The antibody Fv covered a patch of a Zn-ribbon domain-containing OB-fold protein from Alphaproteobacteria, made up of an N-terminal strand, a nearby helix with the loop leading into it, and an acidic turn between strands near the C-terminus. No binding was measured here: the structures and the effects on binding are all predictions.

The target sequence was: MIEHLVPMSGDRPYPPRTTDFTQTFWDGLSERRFLTTVCKECGKKTFPPKPICPACMSAKVEWVELAGEGHIYSFTIIHAAPSIFSQETPYAVGIVDTVEGLRLGARLLMSPDRLRVSMPVSIARMDYEDGPYFGFVETKGDSADV

The starting antibody was: VH: QVQLQHSGGGLEQPGGSLRISCAASGFTFSNYAFSWVRQAPGKGLQWVSTISQSGRITHYADSVRGRFTVSRDTSKNMVYLQMNSLRVEDTALYYCVKSGTILKFWGQGTLVTVSS VL: DIQMTQSPATLSVSPGETVTLSCRASQSILRYLAWYRHKAGQAPMILVSGASNLASGAPARFSGSGYGTEFTLTITSLQSEDFAVYYCLQYLSDPYTFGQGTKVEVK

Residues are numbered sequentially along each chain, not by an antibody scheme. H: and L: mark the heavy and light chains, and residues without a prefix belong to the target. In the starting model, CDR-H2 lay along the helix from Gln23 to Glu31, CDR-H3 met Asp127 to Glu129 at the turn, and CDR-L1 covered Leu5 to Pro7. Each candidate was compared with the parent sequence, meaning the best design up to that point.

The first candidate, H:K104D in CDR-H3, was predicted to destabilize the complex. H:Lys104 had formed a salt bridge with Glu129, whereas the aspartate made no persistent contact with the target. Reversing the charge probably cost a useful ion pair and put an acid near an already acidic surface.

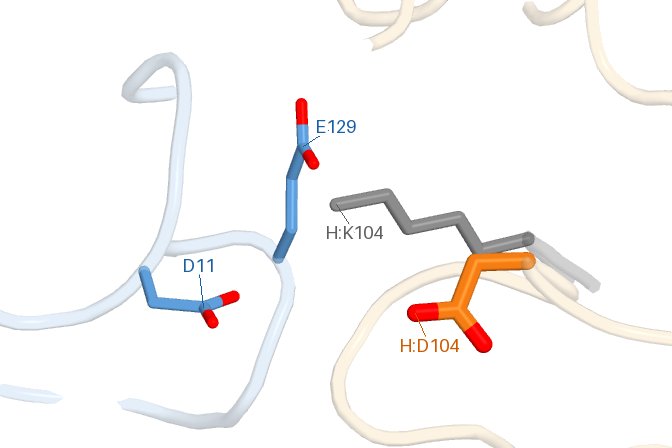
H:K104D is shown with Asp11 and Glu129, with the old side chain in gray, the new one in orange and the target's residues in blue. The close-ups each come from a single predicted structure, whose polar contacts are dashed; the discussion ignores those that don't recur across predictions.

In CDR-H2, H:S52Y was computed to be unfavorable. The serine had only grazed Asp27, and the tyrosine reached further to rest against Ser30 and Glu31. However, H:Arg56 lost its hydrogen bond to the Asp20 backbone, and H:Thr101 lost its main-chain hydrogen bond with Glu129. The ring may have gained its contacts by nudging the antibody out of register elsewhere.

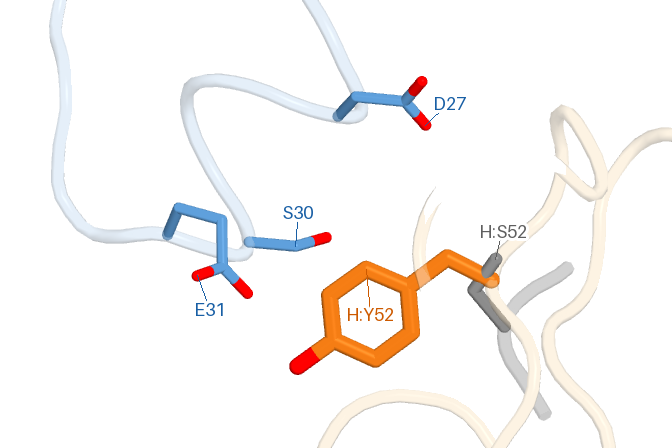
H:S52Y is shown with the target's Asp27, Ser30 and Glu31.

For H:T101Y in CDR-H3, the predicted effect was negative. The threonine had lain against Asp127 and hydrogen-bonded to the Tyr128 backbone. The tyrosine kept the main-chain bond with Glu129, hydrogen-bonded to Arg125 and spread over Arg125, Asp127, Gly131 and Pro132, but gave up the bond to Tyr128. A hydroxyl held close to the antibody's own backbone seemed to suit this strand better than a broad ring.

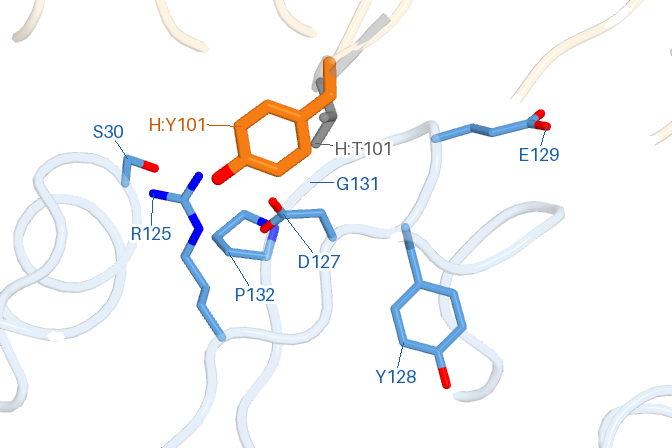
H:T101Y is shown with Ser30, Arg125, Asp127 to Glu129, Gly131 and Pro132.

Combining H:S52R with L:Y32F was predicted to destabilize the complex severely. The arginine reached Ser30 and formed a salt bridge with Glu31. In CDR-L1, the phenylalanine still covered Leu5, Pro7 and Asp127, but lacked the hydrogen bonds that L:Tyr32 had made to the Val6 backbone and to Asp127. H:Lys104 gained some packing against Glu129, while the H:Thr101 main-chain bond to that residue broke. Both the missing hydroxyl and a long side chain at H:52 were plausible causes, and this candidate could not separate them.

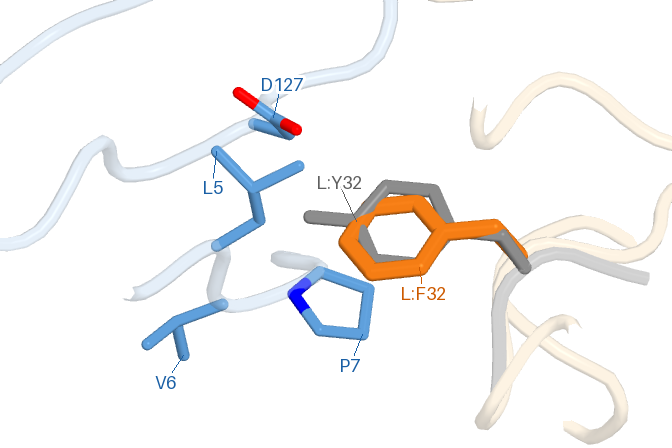
L:Y32F is shown with the target's Leu5, Val6, Pro7 and Asp127.

L:L30G, in CDR-L1, was predicted to stabilize the complex. The leucine had only brushed Leu5, and the glycine made no lasting contact, so the contacts did not explain the gain. Glycine tolerates backbone angles that other residues do not, and may have eased the loop carrying L:Arg31 and L:Tyr32. This candidate became the parent sequence.

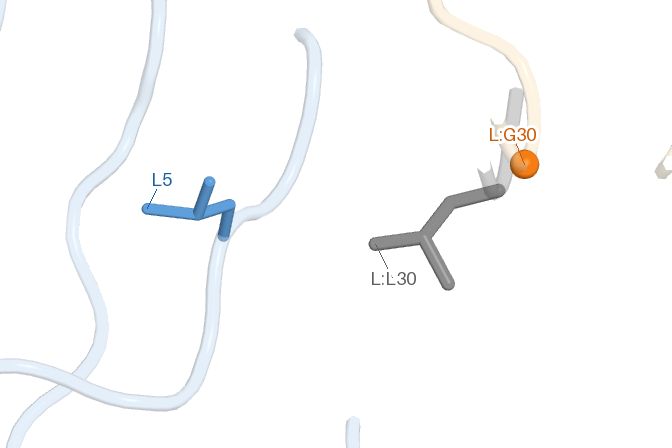
L:L30G is shown beside the target's Leu5.

The pair H:R56D and H:K104R had a negative predicted effect. In CDR-H2, H:Arg56 had lain against Gln23 and hydrogen-bonded to Thr24 and the Asp20 backbone; the aspartate lost all this and sat near the like charge of Asp27. H:Lys104, which in this parent sequence bridged both Asp11 and Glu129, gave way to an arginine that paired with Glu129 alone. The H:Thr101 main-chain bond was also lost. Repulsion at the helix was a reasonable suspect, although the changes were made together.

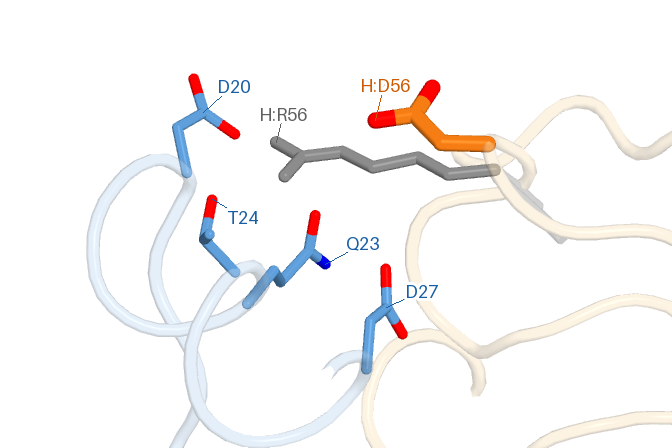
H:R56D is shown with the target's Asp20, Gln23, Thr24 and Asp27.

H:S54Y together with L:L33V was computed to be favorable. H:Ser54 in CDR-H2 had touched Gln23 and hydrogen-bonded to Asp27. The tyrosine gave up that bond and settled against Thr18, Gln23 and Trp26, where the helix meets the preceding loop, a surface that could suit an aromatic ring. Neither leucine nor valine at L:33 in CDR-L1 held a contact with the target. The new packing was the more visible explanation, but an indirect effect of the valine could not be excluded. Both changes entered the parent sequence.

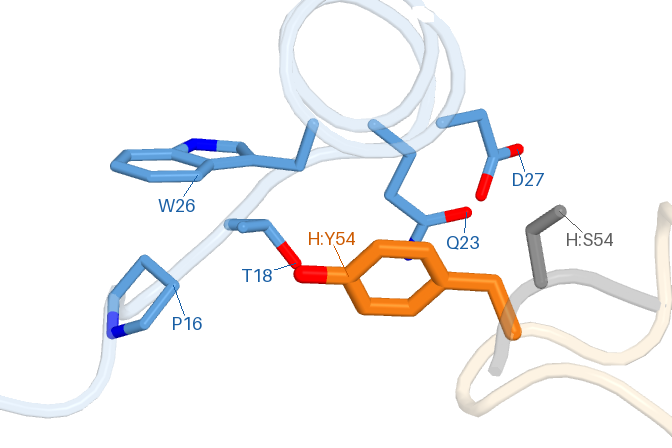
H:S54Y is shown with the target's Pro16, Thr18, Gln23, Trp26 and Asp27.

A candidate carrying H:G100R and L:Y91W was computed to be strongly unfavorable. H:Gly100 in CDR-H3 had skimmed Glu129, Asp130 and Gly131, and the arginine made only glancing contacts with Ser30, Glu129, Gly131 and Pro132. In CDR-L3, the tryptophan pressed against Pro7, which the tyrosine had hardly reached. H:Ser99 gained a hydrogen bond to the Glu129 backbone, but H:Thr101 lost both its main-chain bond there and its contact with Asp127. The added bulk, from either change or both, appeared to shift CDR-H3 on the turn.

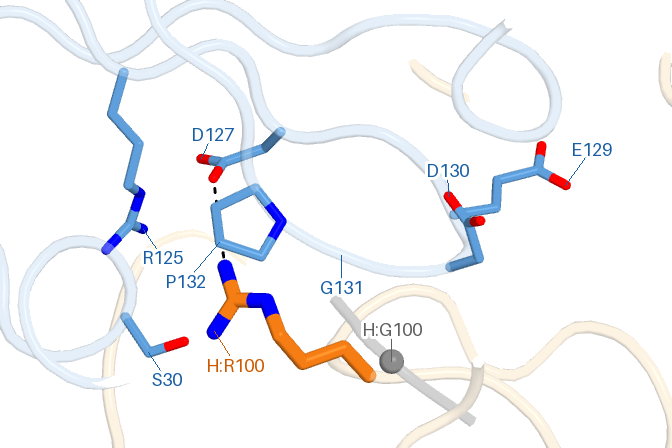
H:G100R is shown with Ser30, Arg125, Asp127 and Glu129 to Pro132.

The predicted effect of H:S52L was positive. Like the serine, the leucine only grazed Asp27, though it now brushed Ser30 too, and nearby H:Tyr54 gained contact with Asp27. A medium-sized hydrophobic side chain may have filled space and seated CDR-H2 without the disturbance seen in the tyrosine and arginine candidates, though those had been built before H:Tyr54 was present. The leucine was kept in the parent sequence.

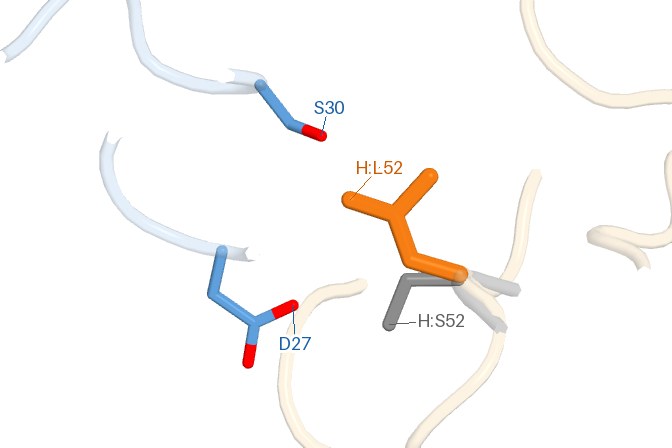
H:S52L is shown with the target's Asp27 and Ser30.

On its own, H:K104R was computed to be neutral. The arginine kept the salt bridge with Glu129, but not the lysine's packing against it or the bridge to Asp11. Set beside the aspartate result, this suggested that a positive charge facing Glu129 was what mattered. It also pointed to H:R56D as the likelier cause of the earlier pair's predicted loss. The parent sequence retained lysine.

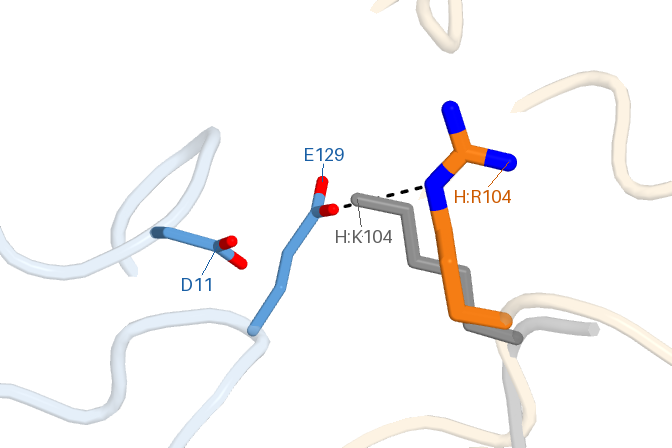
H:K104R is shown with the target's Asp11 and Glu129.

H:N31Y in CDR-H1 was predicted to destabilize the complex. The asparagine had made light contact with Arg12 and Asp130, and the tyrosine lay against Pro15 instead. A small polar residue may have suited these charged neighbors better, but the contacts gave no clear reason.

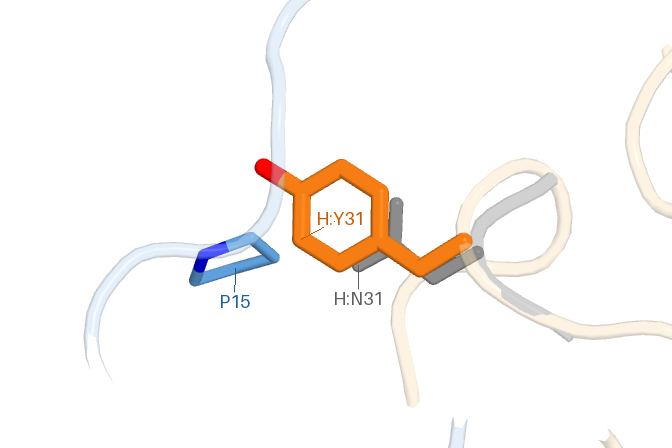
H:N31Y is shown beside the target's Pro15.

With H:Q53Y in CDR-H2, the predicted effect was negative. The tyrosine hydrogen-bonded to the Asp130 backbone, as the glutamine had, and added contact with Pro132. Nothing in those contacts accounted for the loss; perhaps the rigid ring was harder to accommodate than a flexible amide.

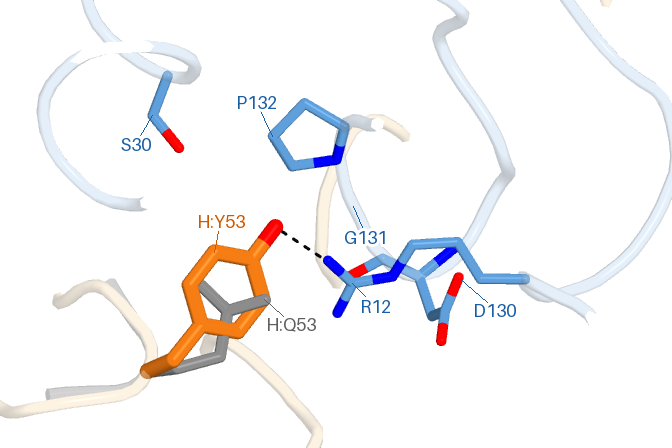
H:Q53Y is shown with Arg12, Ser30, Asp130, Gly131 and Pro132.

The combination of H:Y54V and L:Y32R was computed to be highly unfavorable. It removed the ring that had covered Thr18, Gln23, Trp26 and Asp27, along with the one that had covered Leu5, Pro7 and Asp127 and hydrogen-bonded to Val6 and Asp127. The antibody could no longer be placed reliably on the target, so no new contacts could be assigned. The result was consistent with these tyrosines acting as anchors, without showing how much each contributed.

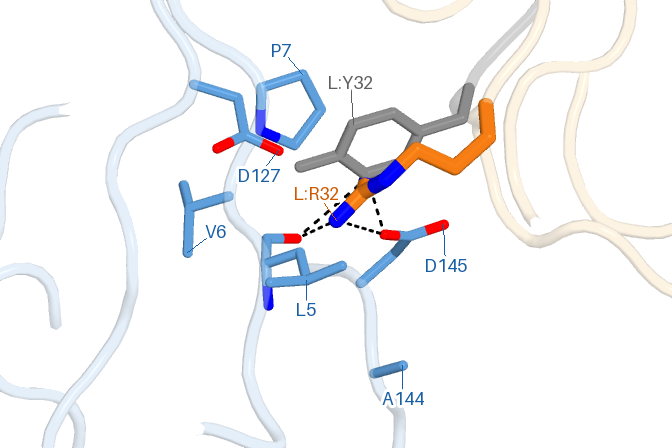
L:Y32R is shown with Leu5, Val6, Pro7, Asp127, Ala144 and Asp145.

H:T101S left the predicted stability essentially unchanged. The serine preserved the contact with Asp127, the hydrogen bond to the Tyr128 backbone and the main-chain bond with Glu129. The threonine's methyl group thus seemed dispensable, and the contrast with tyrosine supported a preference for a short hydroxyl side chain. Threonine stayed in the parent sequence.

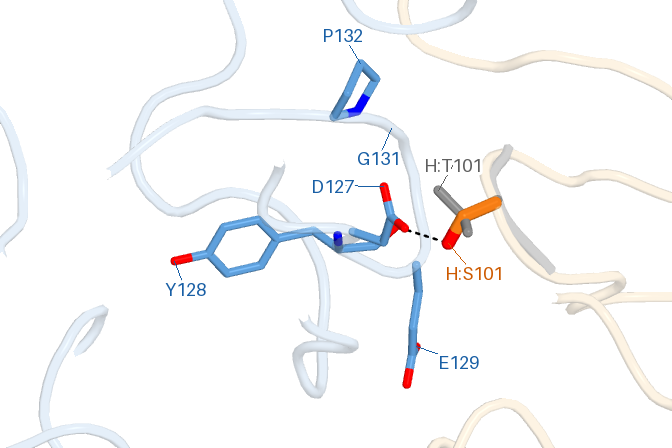
H:T101S is shown with Asp127, Tyr128, Glu129, Gly131 and Pro132.

For L:G50S in CDR-L2, the predicted effect was negligible. Glycine and serine each just brushed Pro7, suggesting room for a small side chain but little for it to engage. The change was not carried forward.

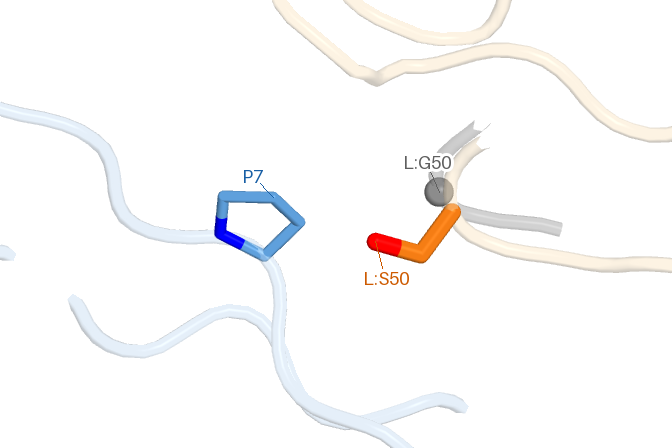
L:G50S is shown beside the target's Pro7.

The best design overall carried H:S52L, H:S54Y, L:L30G and L:L33V. It was predicted to form a far more stable complex than the starting antibody, and its interface was modelled with confidence.

Its sequence was: VH: QVQLQHSGGGLEQPGGSLRISCAASGFTFSNYAFSWVRQAPGKGLQWVSTILQYGRITHYADSVRGRFTVSRDTSKNMVYLQMNSLRVEDTALYYCVKSGTILKFWGQGTLVTVSS VL: DIQMTQSPATLSVSPGETVTLSCRASQSIGRYVAWYRHKAGQAPMILVSGASNLASGAPARFSGSGYGTEFTLTITSLQSEDFAVYYCLQYLSDPYTFGQGTKVEVK

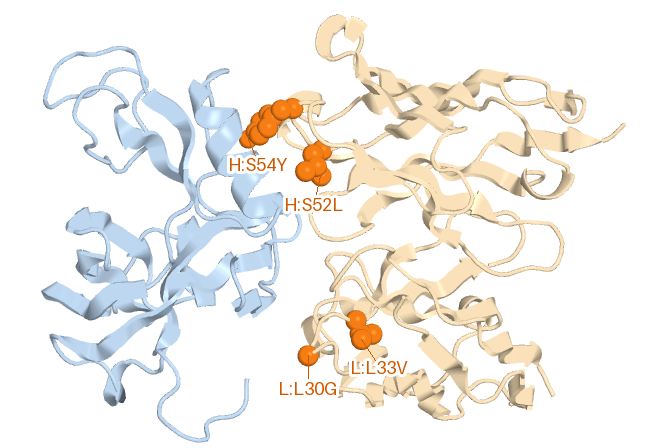
The whole final complex is shown with the target in pale blue, the antibody in pale orange and the side chains that differ from the start as orange spheres.

At the acidic turn, the predictions favored threonine or serine at H:101, bonded to the Tyr128 and Glu129 backbone, and lysine or arginine at H:104 facing Glu129. Along the helix, they favored leucine at H:52 and designs with tyrosine at H:54 over Thr18 and Trp26, with H:Arg56 bonding to Asp20, Gln23 and Thr24. On the N-terminal strand, they favored glycine at L:30 and designs that kept L:Tyr32, whose ring and hydroxyl linked that strand to Asp127. H:Tyr32, H:Gln53, H:Ile57, H:Ile102, L:Arg31, L:Ser49 and L:Asn53 completed the modelled interface, though of these only H:Gln53 was varied.

The predictions disfavored acidic side chains facing Glu129 and probably Asp27, tyrosine at H:31, H:52, H:53 or H:101, and the paired enlargement of H:100 and L:91. Every candidate that broke the main-chain bond between H:101 and Glu129 was computed to be unfavorable. On this target, extra contact was favored only when it left that backbone pairing in place, and even then it did not guarantee a predicted gain.